# Tuning a minibinder against a MarR-type protein

The target is an HTH marR-type domain-containing protein from Amedibacterium intestinale.

Target sequence: MLTNVEEMLKACMYIRKVYVNEFYSYFKEENYSPNEIDILLFLHNNPNINTSMQLCVCLNVSKTLVSRSIDSLIKKKLLISKKDEKDKRIQHLLLTKESNTIIKKIVSLKDKINEEIFKDISPEEFEQTEKTLNKIRSCLDKKIRRDAL

Starting binder: MSTKEIIEKIKEIAEELLEMENDKAKELGSEIFQLLLYFDDDDPEFLRILHRLADIYNEILKNQ

Structure prediction before any mutation:
Amino acid sequence: MLTNVEEMLKACMYIRKVYVNEFYSYFKEENYSPNEIDILLFLHNNPNINTSMQLCVCLNVSKTLVSRSIDSLIKKKLLISKKDEKDKRIQHLLLTKESNTIIKKIVSLKDKINEEIFKDISPEEFEQTEKTLNKIRSCLDKKIRRDAL
Amino acid sequence: MSTKEIIEKIKEIAEELLEMENDKAKELGSEIFQLLLYFDDDDPEFLRILHRLADIYNEILKNQ
């Protein structure tokens, strides 16, 4: 049961990995690293999760690579850094207005990737998967209650 | 439940996984955040499945 849930989660993550190589290669020609693109898209999607440490943890990227990418994005005038009002050791990363053009390109390509991935999956196939997960949850609930007795 | 609410629940689970003292849990929490870079408002069925998977997995880990 645990192995099946873990494998299903890993299959979801694998879908991302299959399609992002062309995505990153396109922006490499425009002088953006994969980390720079991920940081821009992350801050666009999560404006309140915006410290360098949070980026390292959420994106699983080393402190050195995040710092290098932040410095590059600041030089490109796509990010600014502001000190936290309560703890001056913390710096918050904010997208600039100049970032809107590259972010629109990123979002447009992301949407094309999403369409390609899911064009052949029917709503009925998603419904059957959800029914299976409901059964797994029910079995787990019964085992937990049985062991507590 | 709206797509936005589903995404926020998935993020809450991912944050909880990142706080666990388990390397597989931390790796999964990060991978969920990375997946959400690409799968947002346009895929409500996929997001619903991801939420259910993440929630079940997190509950199993809590009971270990």

All structures, and each change's effect on binding, were computed rather than measured.

## Round 1: E31K and I49Y

In the starting binder, Glu31 on helix 2 rested against target Met13, and Ile49 on helix 3 against target Thr129, Glu130 and Leu133. Substituting lysine and tyrosine gave a design that ranked far worse, so the start remained the parent sequence. No reliable complex was predicted. Tyrosine may have been too bulky, but the charge reversal at position 31 could equally have been responsible.

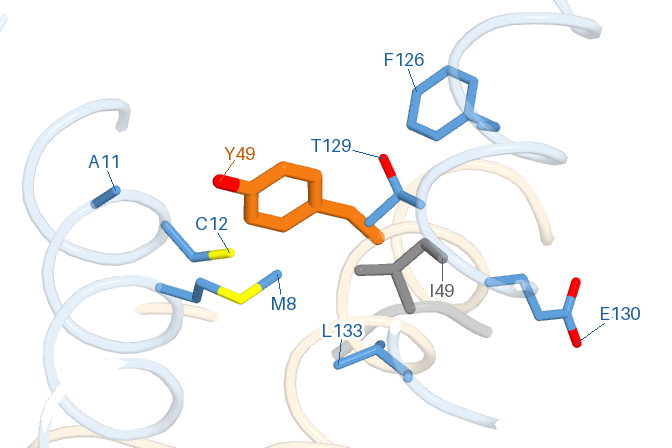
I49Y laid onto the parent's pose near target Thr129, Glu130 and Leu133, with the old side chain gray, the new one orange and target residues blue. Each close-up shows one of several predicted models, with close polar atoms joined by dashes; the text follows the consensus of the predictions, so the two can differ.

## Round 2: L28I

Binder Leu28, on helix 2, touched target Leu9 and Met13. With isoleucine there, the design ranked better and became the parent sequence. Ile28 met target Glu6, Leu9 and Lys10, while binder Lys11 gained a hydrogen bond to the backbone of target Asn45. Isoleucine is the same size as leucine but branches nearer the backbone, a shape that may have suited this target helix.

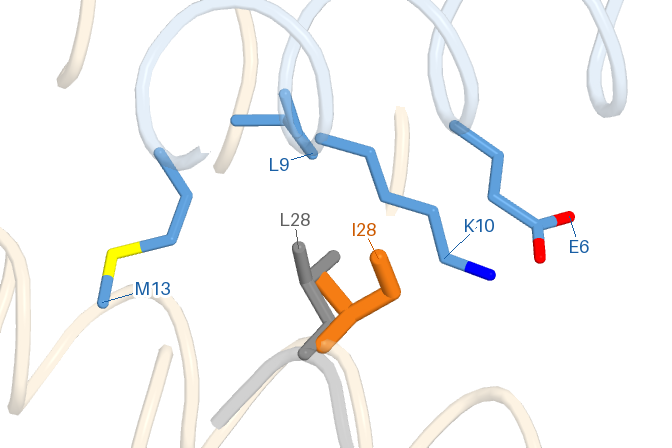
L28I beside target Glu6, Leu9, Lys10 and Met13.

## Round 3: F46N and I49V

On binder helix 3, Phe46 lay against target Cys12 and Phe118, and Ile49 against target Phe126 and Thr129. The double substitution ranked worse and was dropped. Asn46 touched both target phenylalanines but not Cys12, and Val49 kept only Thr129. A polar amide probably suited this oily patch less than an aromatic ring, though this round could not separate the substitutions.

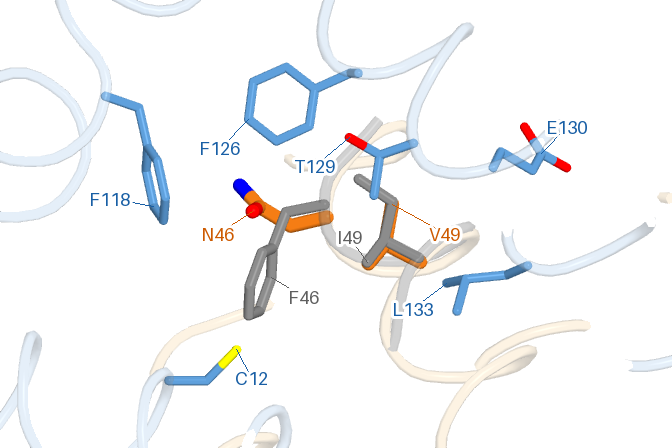
F46N and I49V near target Cys12, Phe118, Phe126 and Thr129.

## Round 4: L18Y and R48K

Leu18, on binder helix 1, contacted target Val57, while Arg48, on helix 3, formed a salt bridge with target Glu130. Tyrosine and lysine in their places ranked far worse, and neither was kept. The binder could not be placed with confidence, leaving it unclear whether the larger ring, the shorter cation or both were responsible.

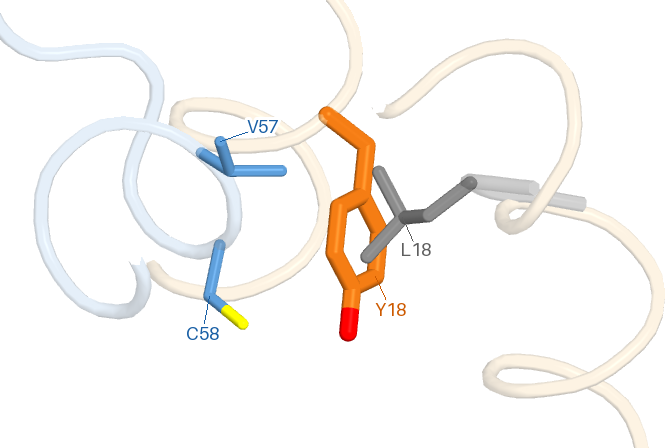
L18Y laid onto the parent's pose beside target Val57 and Cys58.

## Round 5: I60M

Near the end of binder helix 3, Ile60 touched target Met1, Leu2 and Leu140. The methionine variant ranked far worse and was discarded. It yielded no dependable bound structure. Both side chains are hydrophobic, so the site may have favored isoleucine's compact shape over a long, flexible chain.

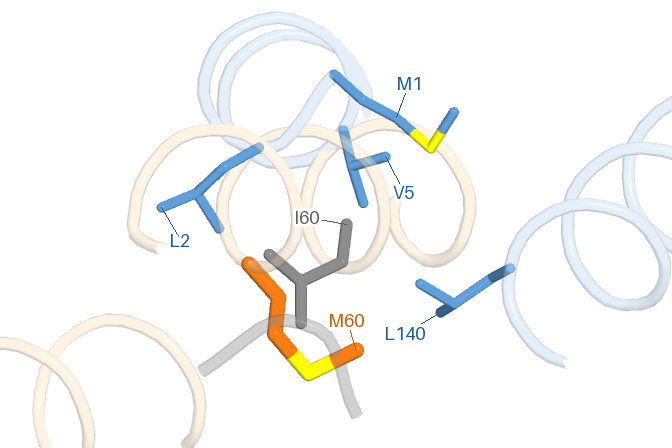
I60M laid onto the parent's pose among target Met1, Leu2, Val5 and Leu140.

## Round 6: K24L and D42K

Binder Lys24, on helix 2, only grazed target Glu6. Asp42, in the loop after that helix, sat near the similarly negative target Asp111. Together the substitutions ranked better, and both entered the parent sequence.

Leu24 still hardly met the target, but Lys42 formed a salt bridge with Asp111, despite lying near target Lys110. Binder Gln34 also gained a hydrogen bond to target Arg16. Turning repulsion into attraction was a plausible benefit, although K24L may have contributed too.

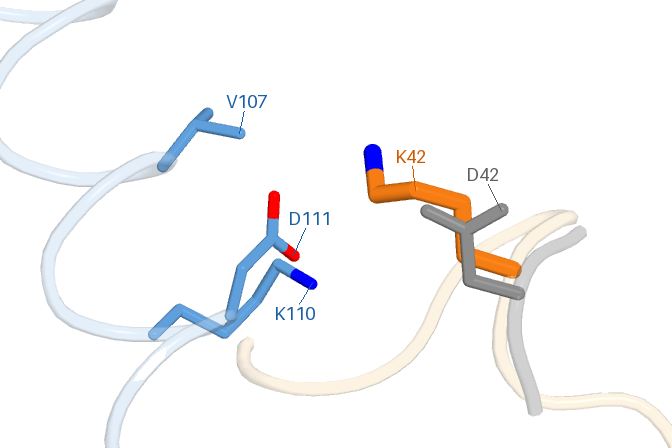
D42K beside target Val107, Lys110 and Asp111.

## Round 7: L53Q

Leu53, midway along binder helix 3, nestled against target Met8 and Leu133. Glutamine ranked far worse, so leucine stayed. No trustworthy complex emerged, probably because burying an amide among hydrophobic side chains costs it hydrogen bonds to water without replacing them.

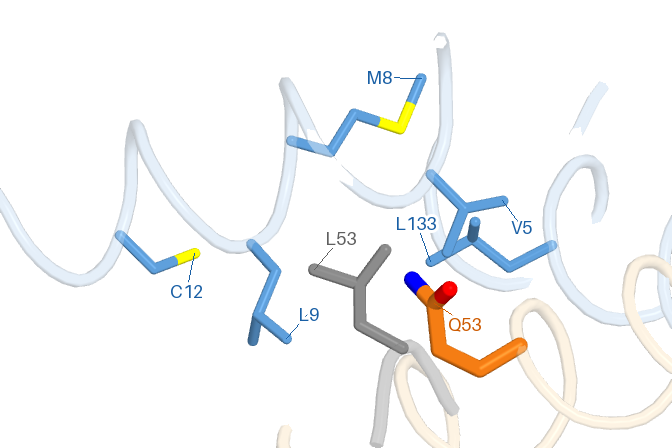
L53Q laid onto the parent's pose near target Met8, Leu9 and Leu133.

## Round 8: I49V

Binder Ile49, which touched target Phe126 and Thr129, was now shortened to valine on its own. The ranking was essentially unchanged, and the parent sequence kept isoleucine. Val49 held those contacts and added target Glu130. This tolerance pointed to F46N as the likelier problem in round 3, though the parent had changed since.

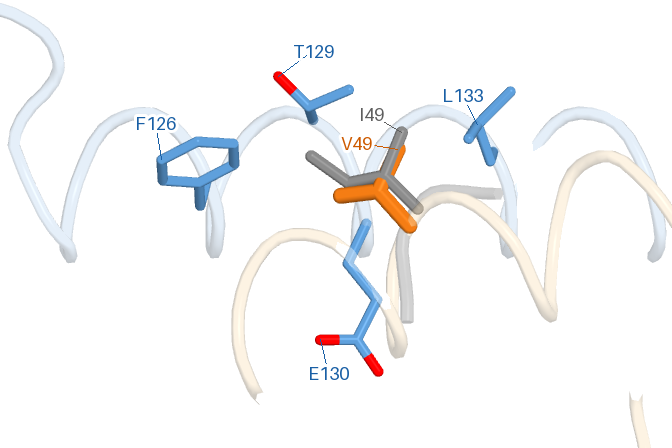
I49V beside target Phe126, Thr129, Glu130 and Leu133.

## Round 9: I28V

Binder Ile28 by now leaned only on target Leu9. Trimming it to valine produced a design that ranked better and became the parent sequence. Val28 made no consistent target contact, and nothing was gained elsewhere, so the contacts did not explain the improvement.

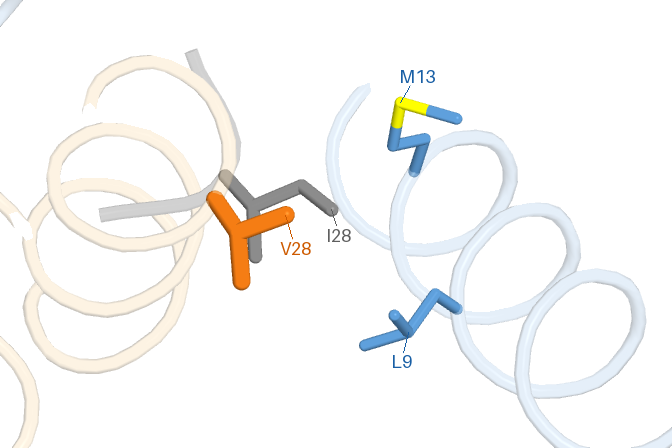
I28V near target Leu9 and Met13.

## Round 10: Q34Y and Y38V

On binder helix 2, Gln34 hydrogen-bonded to target Arg16 and touched Leu59. Binder Tyr38 sat among target Arg16, Tyr19, Phe23 and Leu41, hydrogen-bonding to Asp38 and, through its backbone, to Asn114. This pair of substitutions ranked far worse and was rejected.

Tyr34 touched Arg16 without the hydrogen bond. Val38 kept the backbone bond and met target Tyr19 and Lys110, but lost the ring's other partners. Valine probably underfilled the pocket, yet either substitution could have caused the fall.

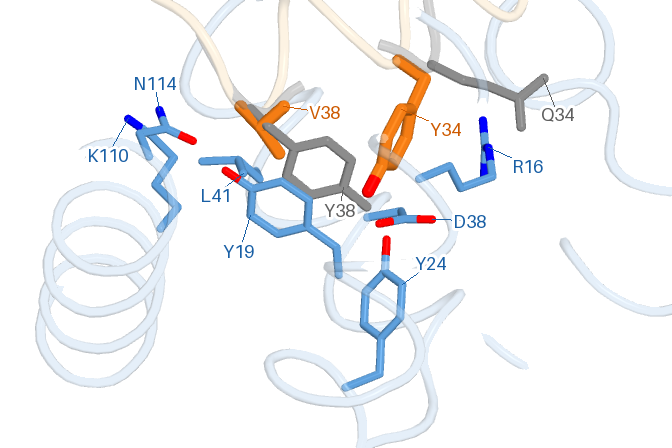
Q34Y and Y38V near target Arg16, Tyr19, Asp38, Leu41 and Asn114.

## Round 11: Y38V and L53Q

Valine again replaced binder Tyr38 in its pocket by target Tyr19 and Phe23, while glutamine replaced binder Leu53 beside target Met8 and Leu133. The result ranked far worse, leaving the parent sequence in place. No convincing binding arrangement was found. L53Q alone had done the same earlier, so little could be learned about Y38V.

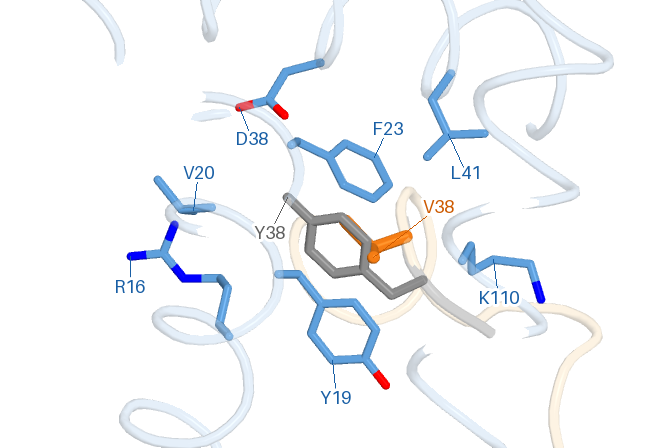
Y38V laid onto the parent's pose among target Arg16, Tyr19, Phe23 and Asp38.

## Round 12: Q34Y and E59L

Binder Gln34 contacted target Arg16 and Leu59, and binder Glu59, on helix 3, formed a salt bridge with target Arg137. With tyrosine and leucine substituted, the design ranked about level with the parent sequence and was not adopted.

Tyr34 kept both neighbors but hydrogen-bonded to the backbone of target Leu59 instead of to Arg16. The new leucine spread across target Arg137, Leu140, Asp141 and Ile144. Its broader packing may have offset the lost polar interactions.

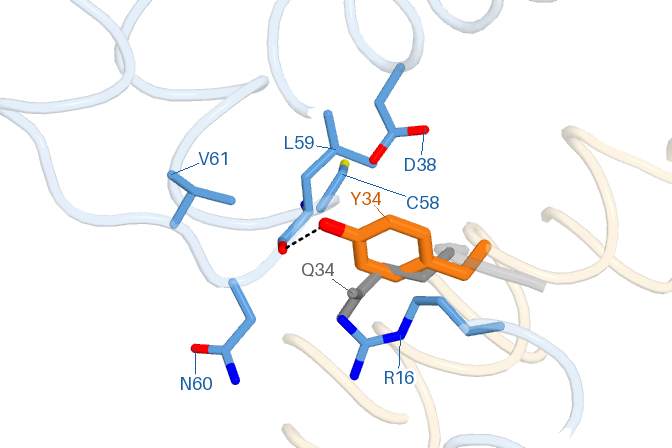
Q34Y near target Arg16, Asp38 and Leu59.

## Round 13: E27Q

Glu27, on binder helix 2, had no lasting contact with the target. Glutamine ranked about the same and was not carried forward. It also stayed clear of the target, which probably explained why removing the charge mattered so little.

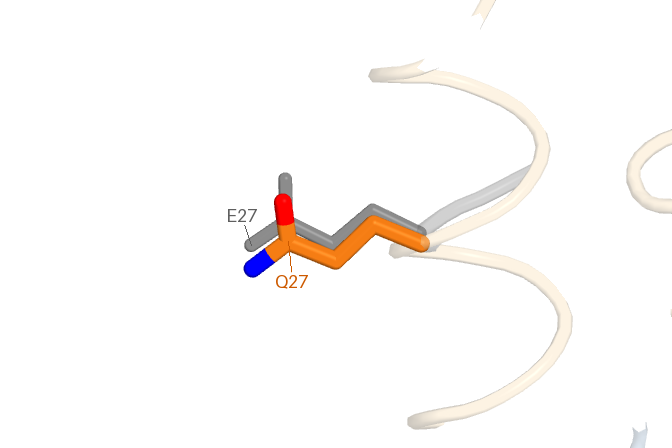
E27Q, with no target residue close enough to be drawn.

## Round 14: Q34Y

Binder Gln34, the partner of target Arg16 and Leu59, was changed to tyrosine with no accompanying substitution. It ranked far worse, and glutamine was retained.

Tyr34 touched target Arg16, Val20 and Asp38 and hydrogen-bonded to Asp38, but lost the Arg16 bond and the Leu59 contact. The rigid ring seemed a poor stand-in for glutamine's amide. By inference, E59L had compensated in round 12, and Q34Y alone could have accounted for round 10.

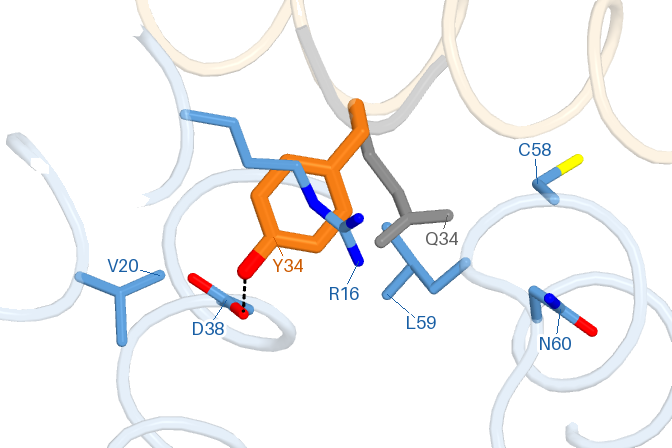
Q34Y among target Arg16, Val20, Asp38 and Leu59.

## Round 15: Q34Y and L35I

Tyrosine again replaced binder Gln34 beside target Arg16 and Leu59, and isoleucine replaced binder Leu35, which touched target Cys12. The combination ranked worse and was set aside.

Ile35 still met Cys12. Tyr34 hydrogen-bonded to target Asp38 rather than Arg16, and binder Ser30 lost its bond to the backbone of target Cys58. The drop was smaller than with Q34Y alone, perhaps because L35I let the ring stay against target Leu59.

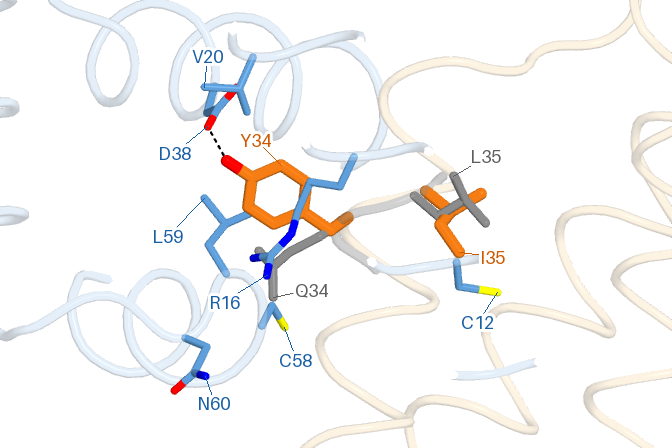
Q34Y and L35I near target Cys12, Arg16, Asp38 and Leu59.

## Round 16: K42H

In the binder loop, Lys42 formed a salt bridge with target Asp111. Histidine ranked worse, so lysine remained. His42 only brushed Asp111. Being shorter and mostly uncharged at neutral pH, it probably could not sustain the ion pair, which supported a role for D42K in round 6.

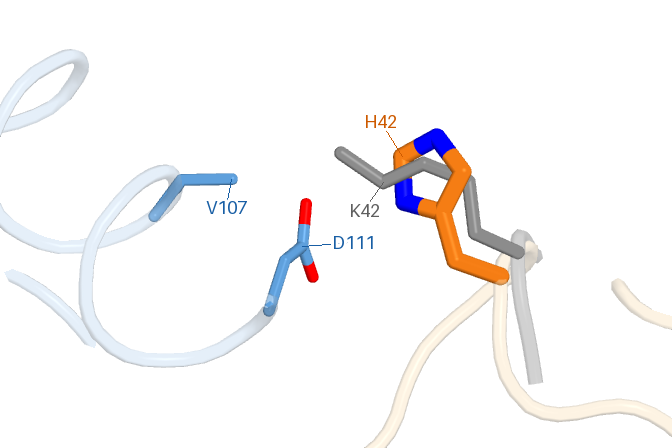
K42H beside target Val107 and Asp111.

## Round 17: L18K

Leu18, on binder helix 1, rested on target Val57. The lysine variant ranked worse and was not kept. Lys18 scarcely reached Val57, and binder Lys11 and Ser30 lost their hydrogen bonds to the target backbone. Binder Phe33 also parted from target Ile49. Taken with round 4, this suggested a preference for a medium-sized aliphatic side chain.

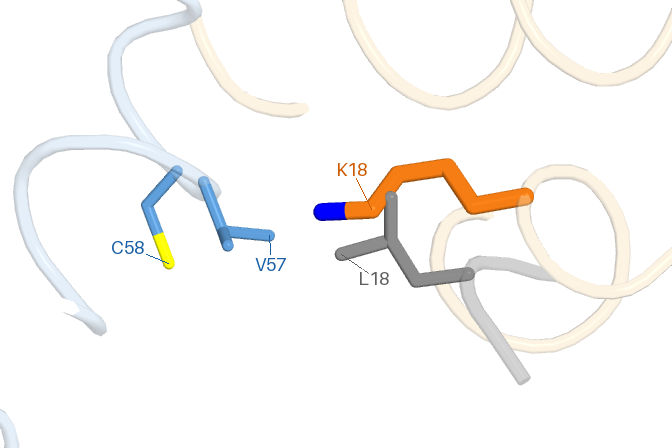
L18K beside target Val57 and Cys58.

## The final design and what the target wants

The best design came from round 9 and carried K24L, L28V (by way of isoleucine) and D42K. It ranked far better than the start, with a confidently predicted interface.

Final binder: MSTKEIIEKIKEIAEELLEMENDLAKEVGSEIFQLLLYFDDKDPEFLRILHRLADIYNEILKNQ

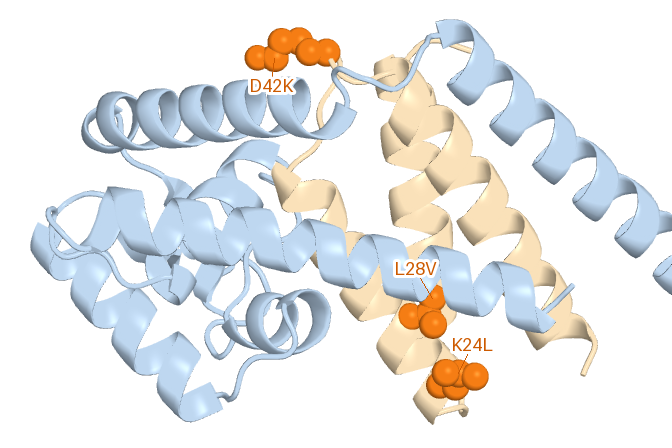
The final complex, with the target pale blue, the binder pale orange and side chains that differ from the start as orange spheres.

The predictions favor well-fitted hydrophobic side chains on the binder: Leu18 against target Val57, Leu53 against target Met8 and Leu133, and Ile60 against target Leu140. They disfavor lysine, glutamine and methionine at those respective positions. Binder position 49 accepts isoleucine or valine. Binder Phe46, against target Phe118, and binder Tyr38, in the pocket by target Tyr19 and Phe23, look worth keeping aromatic, though neither was changed alone.

Among polar contacts, the predictions favor binder Gln34 bonding to target Arg16, and lysine at position 42 opposite target Asp111. Histidine at 42 is disfavored, as is tyrosine at 34, which broke even only alongside E59L. At the edge of the interface, binder position 27 tolerates losing its charge, and position 28 did best with valine, even without a steady target contact.